Q: The target is a DUF4375 domain-containing protein from Eubacteriales, possibly a single domain of it, and the binder is an 81-residue minibinder.

Target: MTYNAINELIASAESSGHENFWNYDGEIFMLFYDKFQYTPYADIPDTAFMYMEINNWQGMSVRCGVWQYYESGSFQKGKFERVISFLKTNGEKEMADIYACGIHDYANEKYQQNFDYPEEWFDETERVDKWISDYEKYIFKWMYDLIIAHKSDVLALGEA

Starting binder: MRRRRRRRGEREEFYRLADLLYYQLKRNLSKEDYYDAMDEVKRLFRKDKPEKAEKVLREYAKKTKEPEKIEELIDLLFEYV

Here is the predicted structure of the unmutated complex.
Amino acid sequence: MTYNAINELIASAESSGHENFWNYDGEIFMLFYDKFQYTPYADIPDTAFMYMEINNWQGMSVRCGVWQYYESGSFQKGKFERVISFLKTNGEKEMADIYACGIHDYANEKYQQNFDYPEEWFDETERVDKWISDYEKYIFKWMYDLIIAHKSDVLALGEA
Amino acid sequence: MRRRRRRRGEREEFYRLADLLYYQLKRNLSKEDYYDAMDEVKRLFRKDKPEKAEKVLREYAKKTKEPEKIEELIDLLFEYV
């Protein structure tokens, strides 16, 4: 996508406000996904990394249950710690605490044949799912604020 | 009643195809339709009814401007279900 097209998208999202961010969120996510889908997570810049991770956390809660986010991410060493650290550093202790509740040893070799994860892990991710649902507007405002505060980083994804 | 994956590579491909499918649906549906579809699909997968979940996804795909493209993603994804 060209720099001008990204600039128009971000300008439209900003002028529409955080309550309408859902209407822009899918296209903005795909911008980052197209750029970084093969990039090692440790090499993804903070804005892109955090937007994509929180977007997937919320999105996977909606579409399949958030336990799959934690299952998938458990193979990526240091990913959850990076998310939690960013949230805490930026004053989001409550979101960091609820996010941490779903972290479990899904990658343990003993589960890789039958996927027979402990049932209590699902009780914990269902609590996370409920928080995500109850705080949907908060999460979308958080993502909006992140993108708008760092729009120069988003524009840098564009081609000249 | 968890979904099973035969191999790690198949699990990774399932998640990749799911991301592509669901973000294409998100771009092409109203917020209300997207959330209604996802609530129903999620519930059906939890009840171990993947064939019914697939039918729901195909019904919502028909509401989009690109149903053939989205139905191809559904076809690919459900090879791993």

How does the starting design sit?

A: All structures and binding effects here come from computation, not measurement. The binder's first helix runs from Arg11, beside target Glu71 and Phe75, to Lys26, beside target Trp22 and Asp25. Along the way, its Asp19 pairs with target Arg63. From the second helix, Lys31, Tyr34 and Tyr35 gather around target Trp22, while Met38 and Lys42 meet target Val62 and Arg63.

Q: What's the binding verdict on Tyr34Phe, in the second helix?

A: Unfavorable: weaker predicted binding, so the starting design remains the template, the best so far. Both rings pack against target Trp22. The missing hydroxyl may matter, but the contacts don't show how.

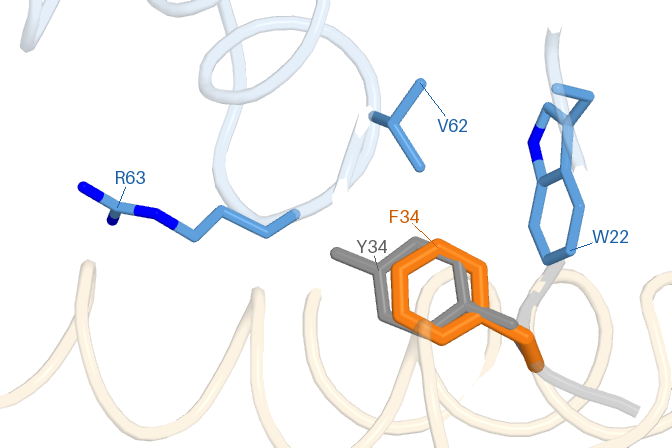
Tyr34Phe near target Trp22, Val62 and Arg63, with the old side chain gray, the new one orange and target residues blue. In every panel, a dashed line is a polar contact in that particular model; a bond that most other predictions lack is treated as absent in the text.

Q: Does Tyr23Gly, in the first helix, make the binder less effective?

A: No, it is predicted to bind more effectively, and this candidate becomes the template. Tyrosine lay against target Phe29, Met30 and Asn55, hydrogen-bonding to the last, whereas glycine only grazes Met30. Binder Asp19 now reaches target Tyr33, and binder Arg2 meets target Trp67. Perhaps removing the bulky ring lets the helix settle better.

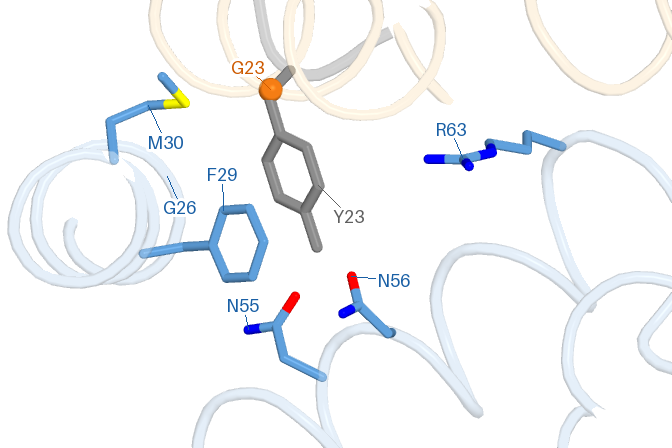
Tyr23Gly with target Phe29, Met30 and Asn55.

Q: With Lys42Met, would the binder hold on more firmly?

A: No, far less firmly in the prediction, and the template stays. This second-helix lysine hydrogen-bonds to the backbone of target Ser61 and Val62, which methionine's side chain cannot do. The candidate has no reliable modelled placement, so there are no new contacts to compare.

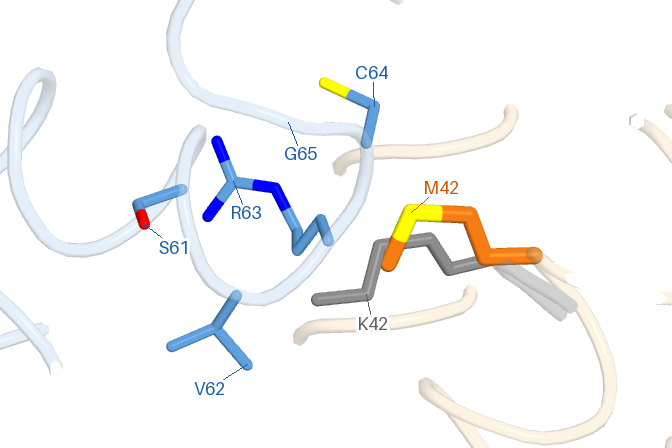
Lys42Met with target Ser61, Val62, Arg63 and Cys64.

Q: How do Met1Leu, Ala18Asp and Asp19Val together alter recognition of the target?

A: Predicted recognition improves, and all three enter the template. In the first helix, Ala18 only brushed target Arg63, but Asp18 takes over the salt bridge from position 19. There, valine keeps the contact with target Tyr33 and adds Phe29, while binder Arg16 gains a hydrogen bond to target Gln37. Leu1, in the N-terminal tail, skims target Trp67. Acid facing arginine and hydrocarbon facing aromatic rings is a plausible improvement, though no single mutation can be credited.

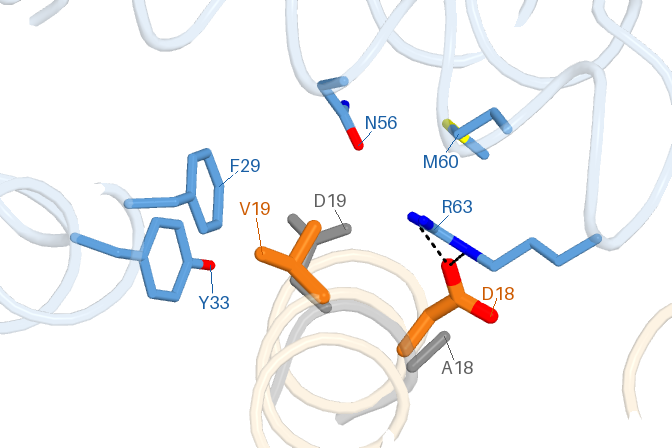
Asp19Val and Ala18Asp with target Phe29, Tyr33 and Arg63.

Q: On this template, should Lys42Met bind worse?

A: No, it should bind about the same, and it is not kept. Methionine gives up the backbone hydrogen bonds but rests against target Val62 and Arg63. Those bonds therefore seem dispensable here, perhaps because the revised first helix holds the binder in place.

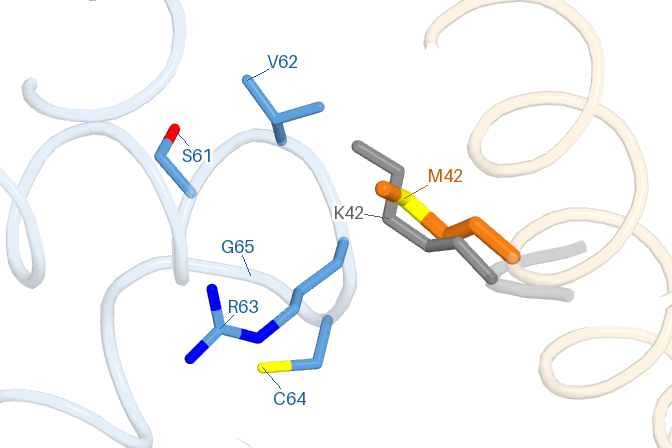
Lys42Met beside target Ser61, Val62 and Arg63.

Q: What's the verdict on Arg3Pro, in the tail?

A: Indifferent: no real change in predicted binding, so Arg3 stays. Arginine had no lasting contact, and proline just brushes target Phe115. Binder Leu1 and Arg2 pick up contacts with target Gln68 and Trp67, to no evident benefit.

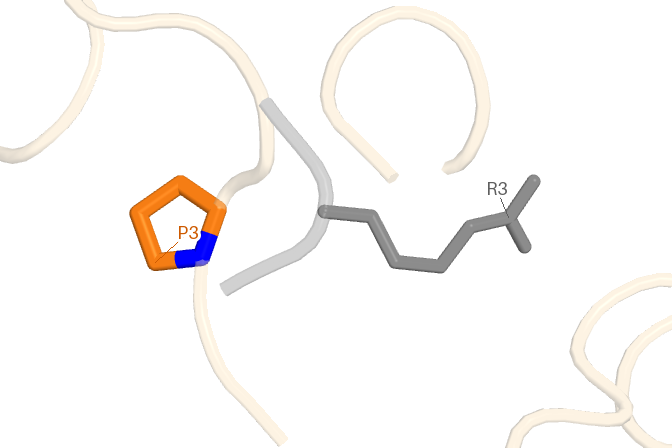
Arg3Pro, with the old binder laid onto the new pose and no target residue near enough to draw.

Q: Does Arg16Gln, in the first helix, make the binder less effective?

A: Yes, much less effective by prediction, and it is dropped. Arg16 hydrogen-bonds to target Gln37 and Tyr38, packs against Tyr38, and makes a backbone hydrogen bond with Tyr33. Glutamine retains only a faint touch on Tyr33. Arginine's reach and its broad, hydrogen-donating guanidinium group probably suit this polar, aromatic patch.

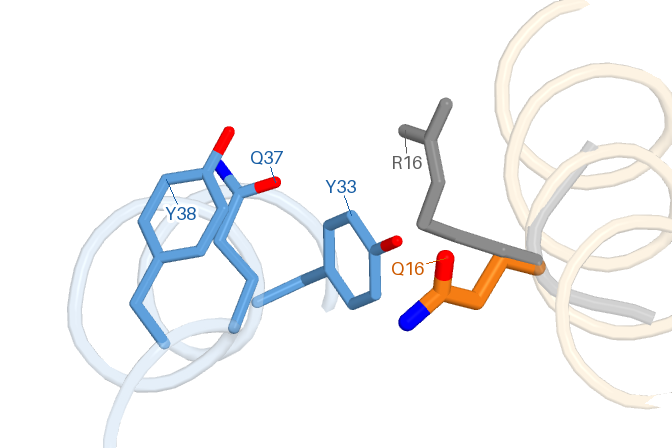
Arg16Gln with target Tyr33, Gln37 and Tyr38.

Q: Would Arg5Lys give a firmer hold?

A: No, the predicted hold is about as firm as before, and the template stands. This tail arginine lies against target Gln113 and hydrogen-bonds to its backbone, while lysine merely grazes target Phe115. The lost bond apparently contributes little.

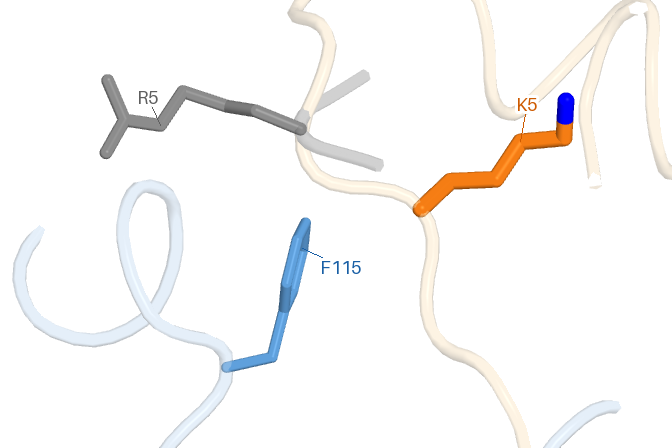
Arg5Lys near target Phe115, with the old binder laid onto the new pose.

Q: How do Arg2Ala, Arg6Lys and Lys42Met alter recognition?

A: Predicted recognition is essentially unchanged, and none is carried forward. Ala2 gains a light touch on target Gln68, and Lys6 loses one on Phe115. Met42 keeps lysine's packing on target Cys64 without its hydrogen bonds, again suggesting that this template can spare them.

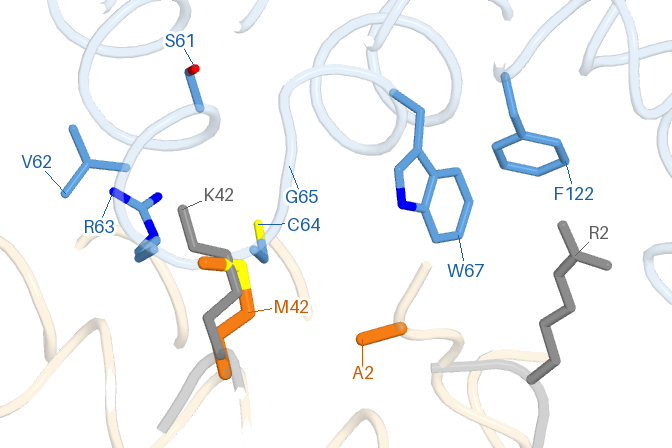
Lys42Met and Arg2Ala with target Ser61, Val62, Cys64 and Trp67.

Q: Should Arg6Val bind worse than the template?

A: No, it should bind about equally, so Arg6 remains. Arginine only skimmed target Phe115 and valine makes no persistent contact, so there was probably little to lose.

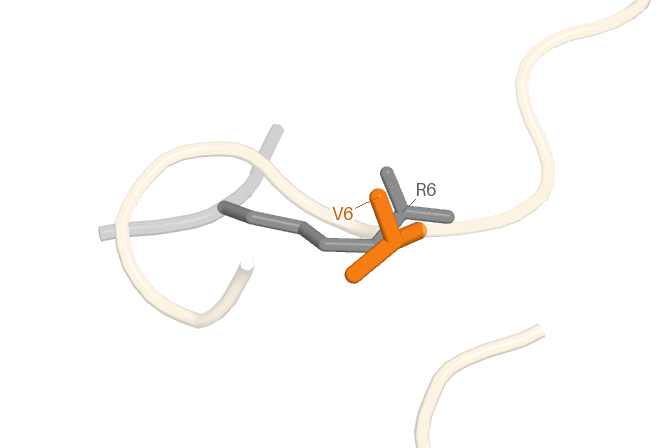
Arg6Val, with the old binder laid onto the new pose and no target residue within drawing distance.

Q: What's the verdict on Arg11Phe, Leu20Phe and Lys26Gln, all in the first helix?

A: Unfavorable: much weaker predicted binding, and the template stays. Phe11 adds packing on target Glu71 and Phe115 but loses the hydrogen bond to Gln112. Phe20 touches target Met30 as well as Tyr33. Gln26 reduces the salt bridge with target Asp25 to a hydrogen bond, and binder Arg16 loses its bonds to target Gln37 and Tyr38. Extra packing seems not to repay the polar losses, though the blame cannot be divided.

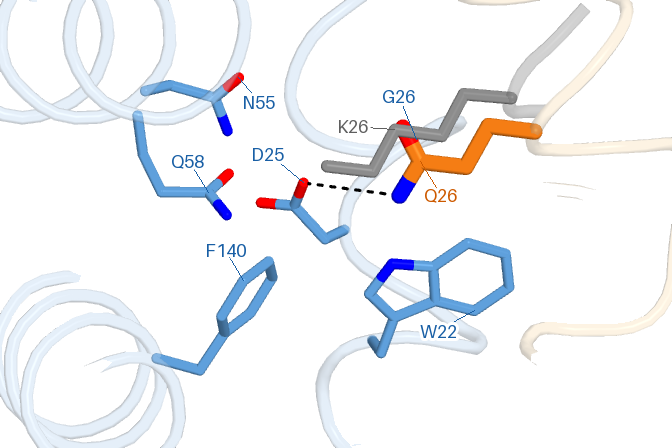
Lys26Gln with target Trp22, Asp25 and Gly26.

Q: Do Arg5Val, Val19Leu and Gln24Gly make the binder less effective?

A: Yes, it is expected to bind less effectively, so they are left out. Val5 loses target Gln113, and Gly24 loses a marginal contact with target Met30. Leu19 meets target Phe29 and Tyr33, as valine did, but binder Arg16 comes away from target Gln37 and Tyr38. The larger leucine might displace the helix, or glycine might loosen it.

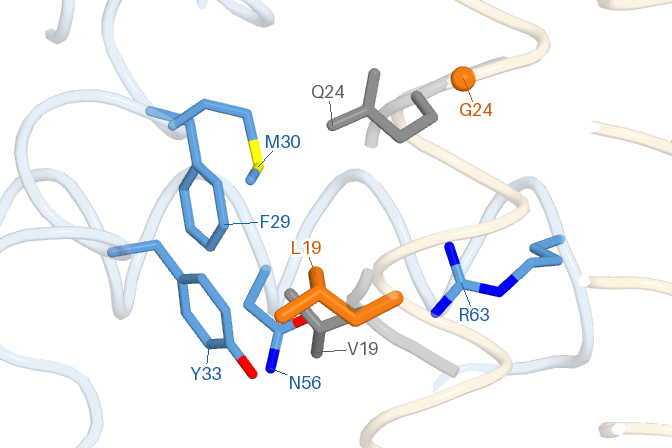
Val19Leu and Gln24Gly with target Phe29, Met30 and Tyr33.

Q: With Phe14Asn, Arg16Lys and Gln24Glu, would the binder hold on more firmly?

A: No, less firmly in the prediction, and the template is retained. Asn14 loses a slight contact with target Gln68, and Glu24 brushes target Met30 as glutamine did. Lys16 keeps the positive charge yet loses target Gln37 and Tyr38. This hints that charge alone cannot replace arginine, although the other mutations may contribute.

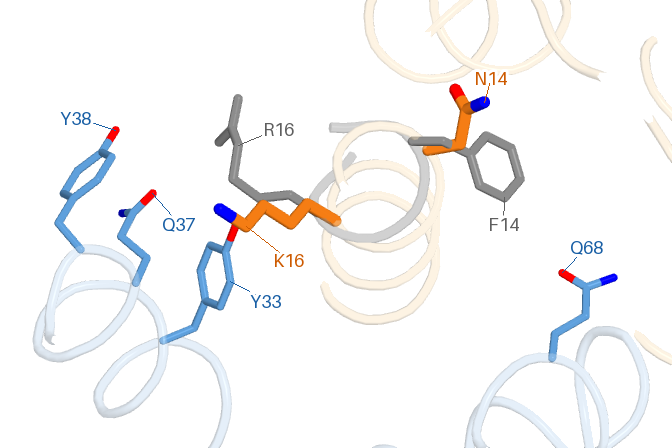
Arg16Lys and Phe14Asn with target Tyr33, Gln37, Tyr38 and Gln68.

Q: How does Tyr34Met alter recognition?

A: Predicted recognition worsens sharply, so Tyr34 stays. Methionine still packs against target Trp22, and binder Arg11 even gains a salt bridge with target Glu71, so the contacts leave the drop unexplained. Since phenylalanine also did worse, tyrosine's ring and hydroxyl may both count.

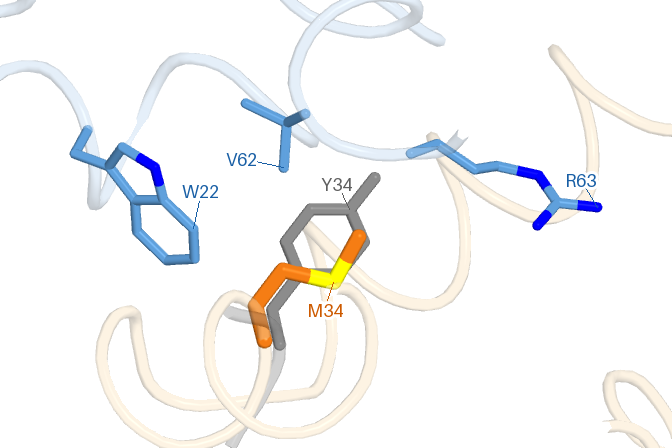
Tyr34Met with target Trp22, Val62 and Arg63.

Q: Should Asp18Tyr, Leu20Phe and Gln24Arg together bind worse than the template?

A: Yes, the candidate should bind far worse, and it is set aside. Tyr18 trades the salt bridge with target Arg63 for packing on Met60 and Cys64. Phe20 moves from target Tyr33 to Met30, and Arg24 has no lasting contact. Binder Lys26 and Arg27 also leave target Gly26. The lost charge pair and added bulk are both plausible causes, but neither is isolated.

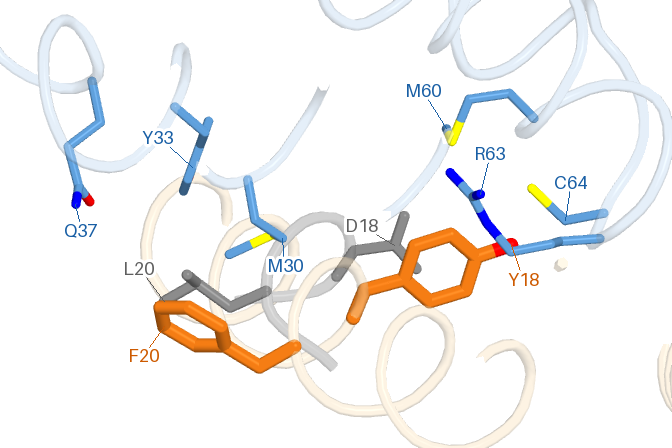
Asp18Tyr and Leu20Phe with target Met30, Tyr33, Met60, Arg63 and Cys64.

Q: Which design is best overall?

A: The one carrying Met1Leu, Ala18Asp, Asp19Val and Tyr23Gly. It is predicted to bind better than the start, with a confidently modelled interface.

Final binder: LRRRRRRRGEREEFYRLDVLLYGQLKRNLSKEDYYDAMDEVKRLFRKDKPEKAEKVLREYAKKTKEPEKIEELIDLLFEYV

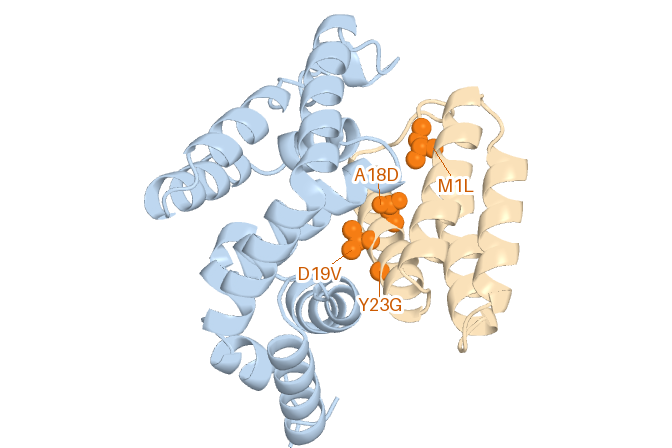
The final complex, with the target pale blue, the binder pale orange and side chains that differ from the start as orange spheres.

Q: What does this target want from a binder?

A: The predictions most clearly favor arginine at binder position 16, reaching target Gln37 and Tyr38, and tyrosine at 34, against target Trp22. They prefer glycine to tyrosine at 23. Judging from combined mutations, they also favor an acid at 18 for target Arg63, modest hydrophobic side chains at 19 and 20 against target Tyr33, and lysine at 26 for target Asp25.

Binder Tyr15, Lys31, Tyr35 and Met38 supply further packing and polar contacts, but are never varied. The tail tolerates several substitutions, while Lys42 appears replaceable only in the later template. The predictions discourage replacing Arg16 or Tyr34, even with similar residues, and disfavor combinations that add aromatic bulk to the first helix while giving up its salt bridges.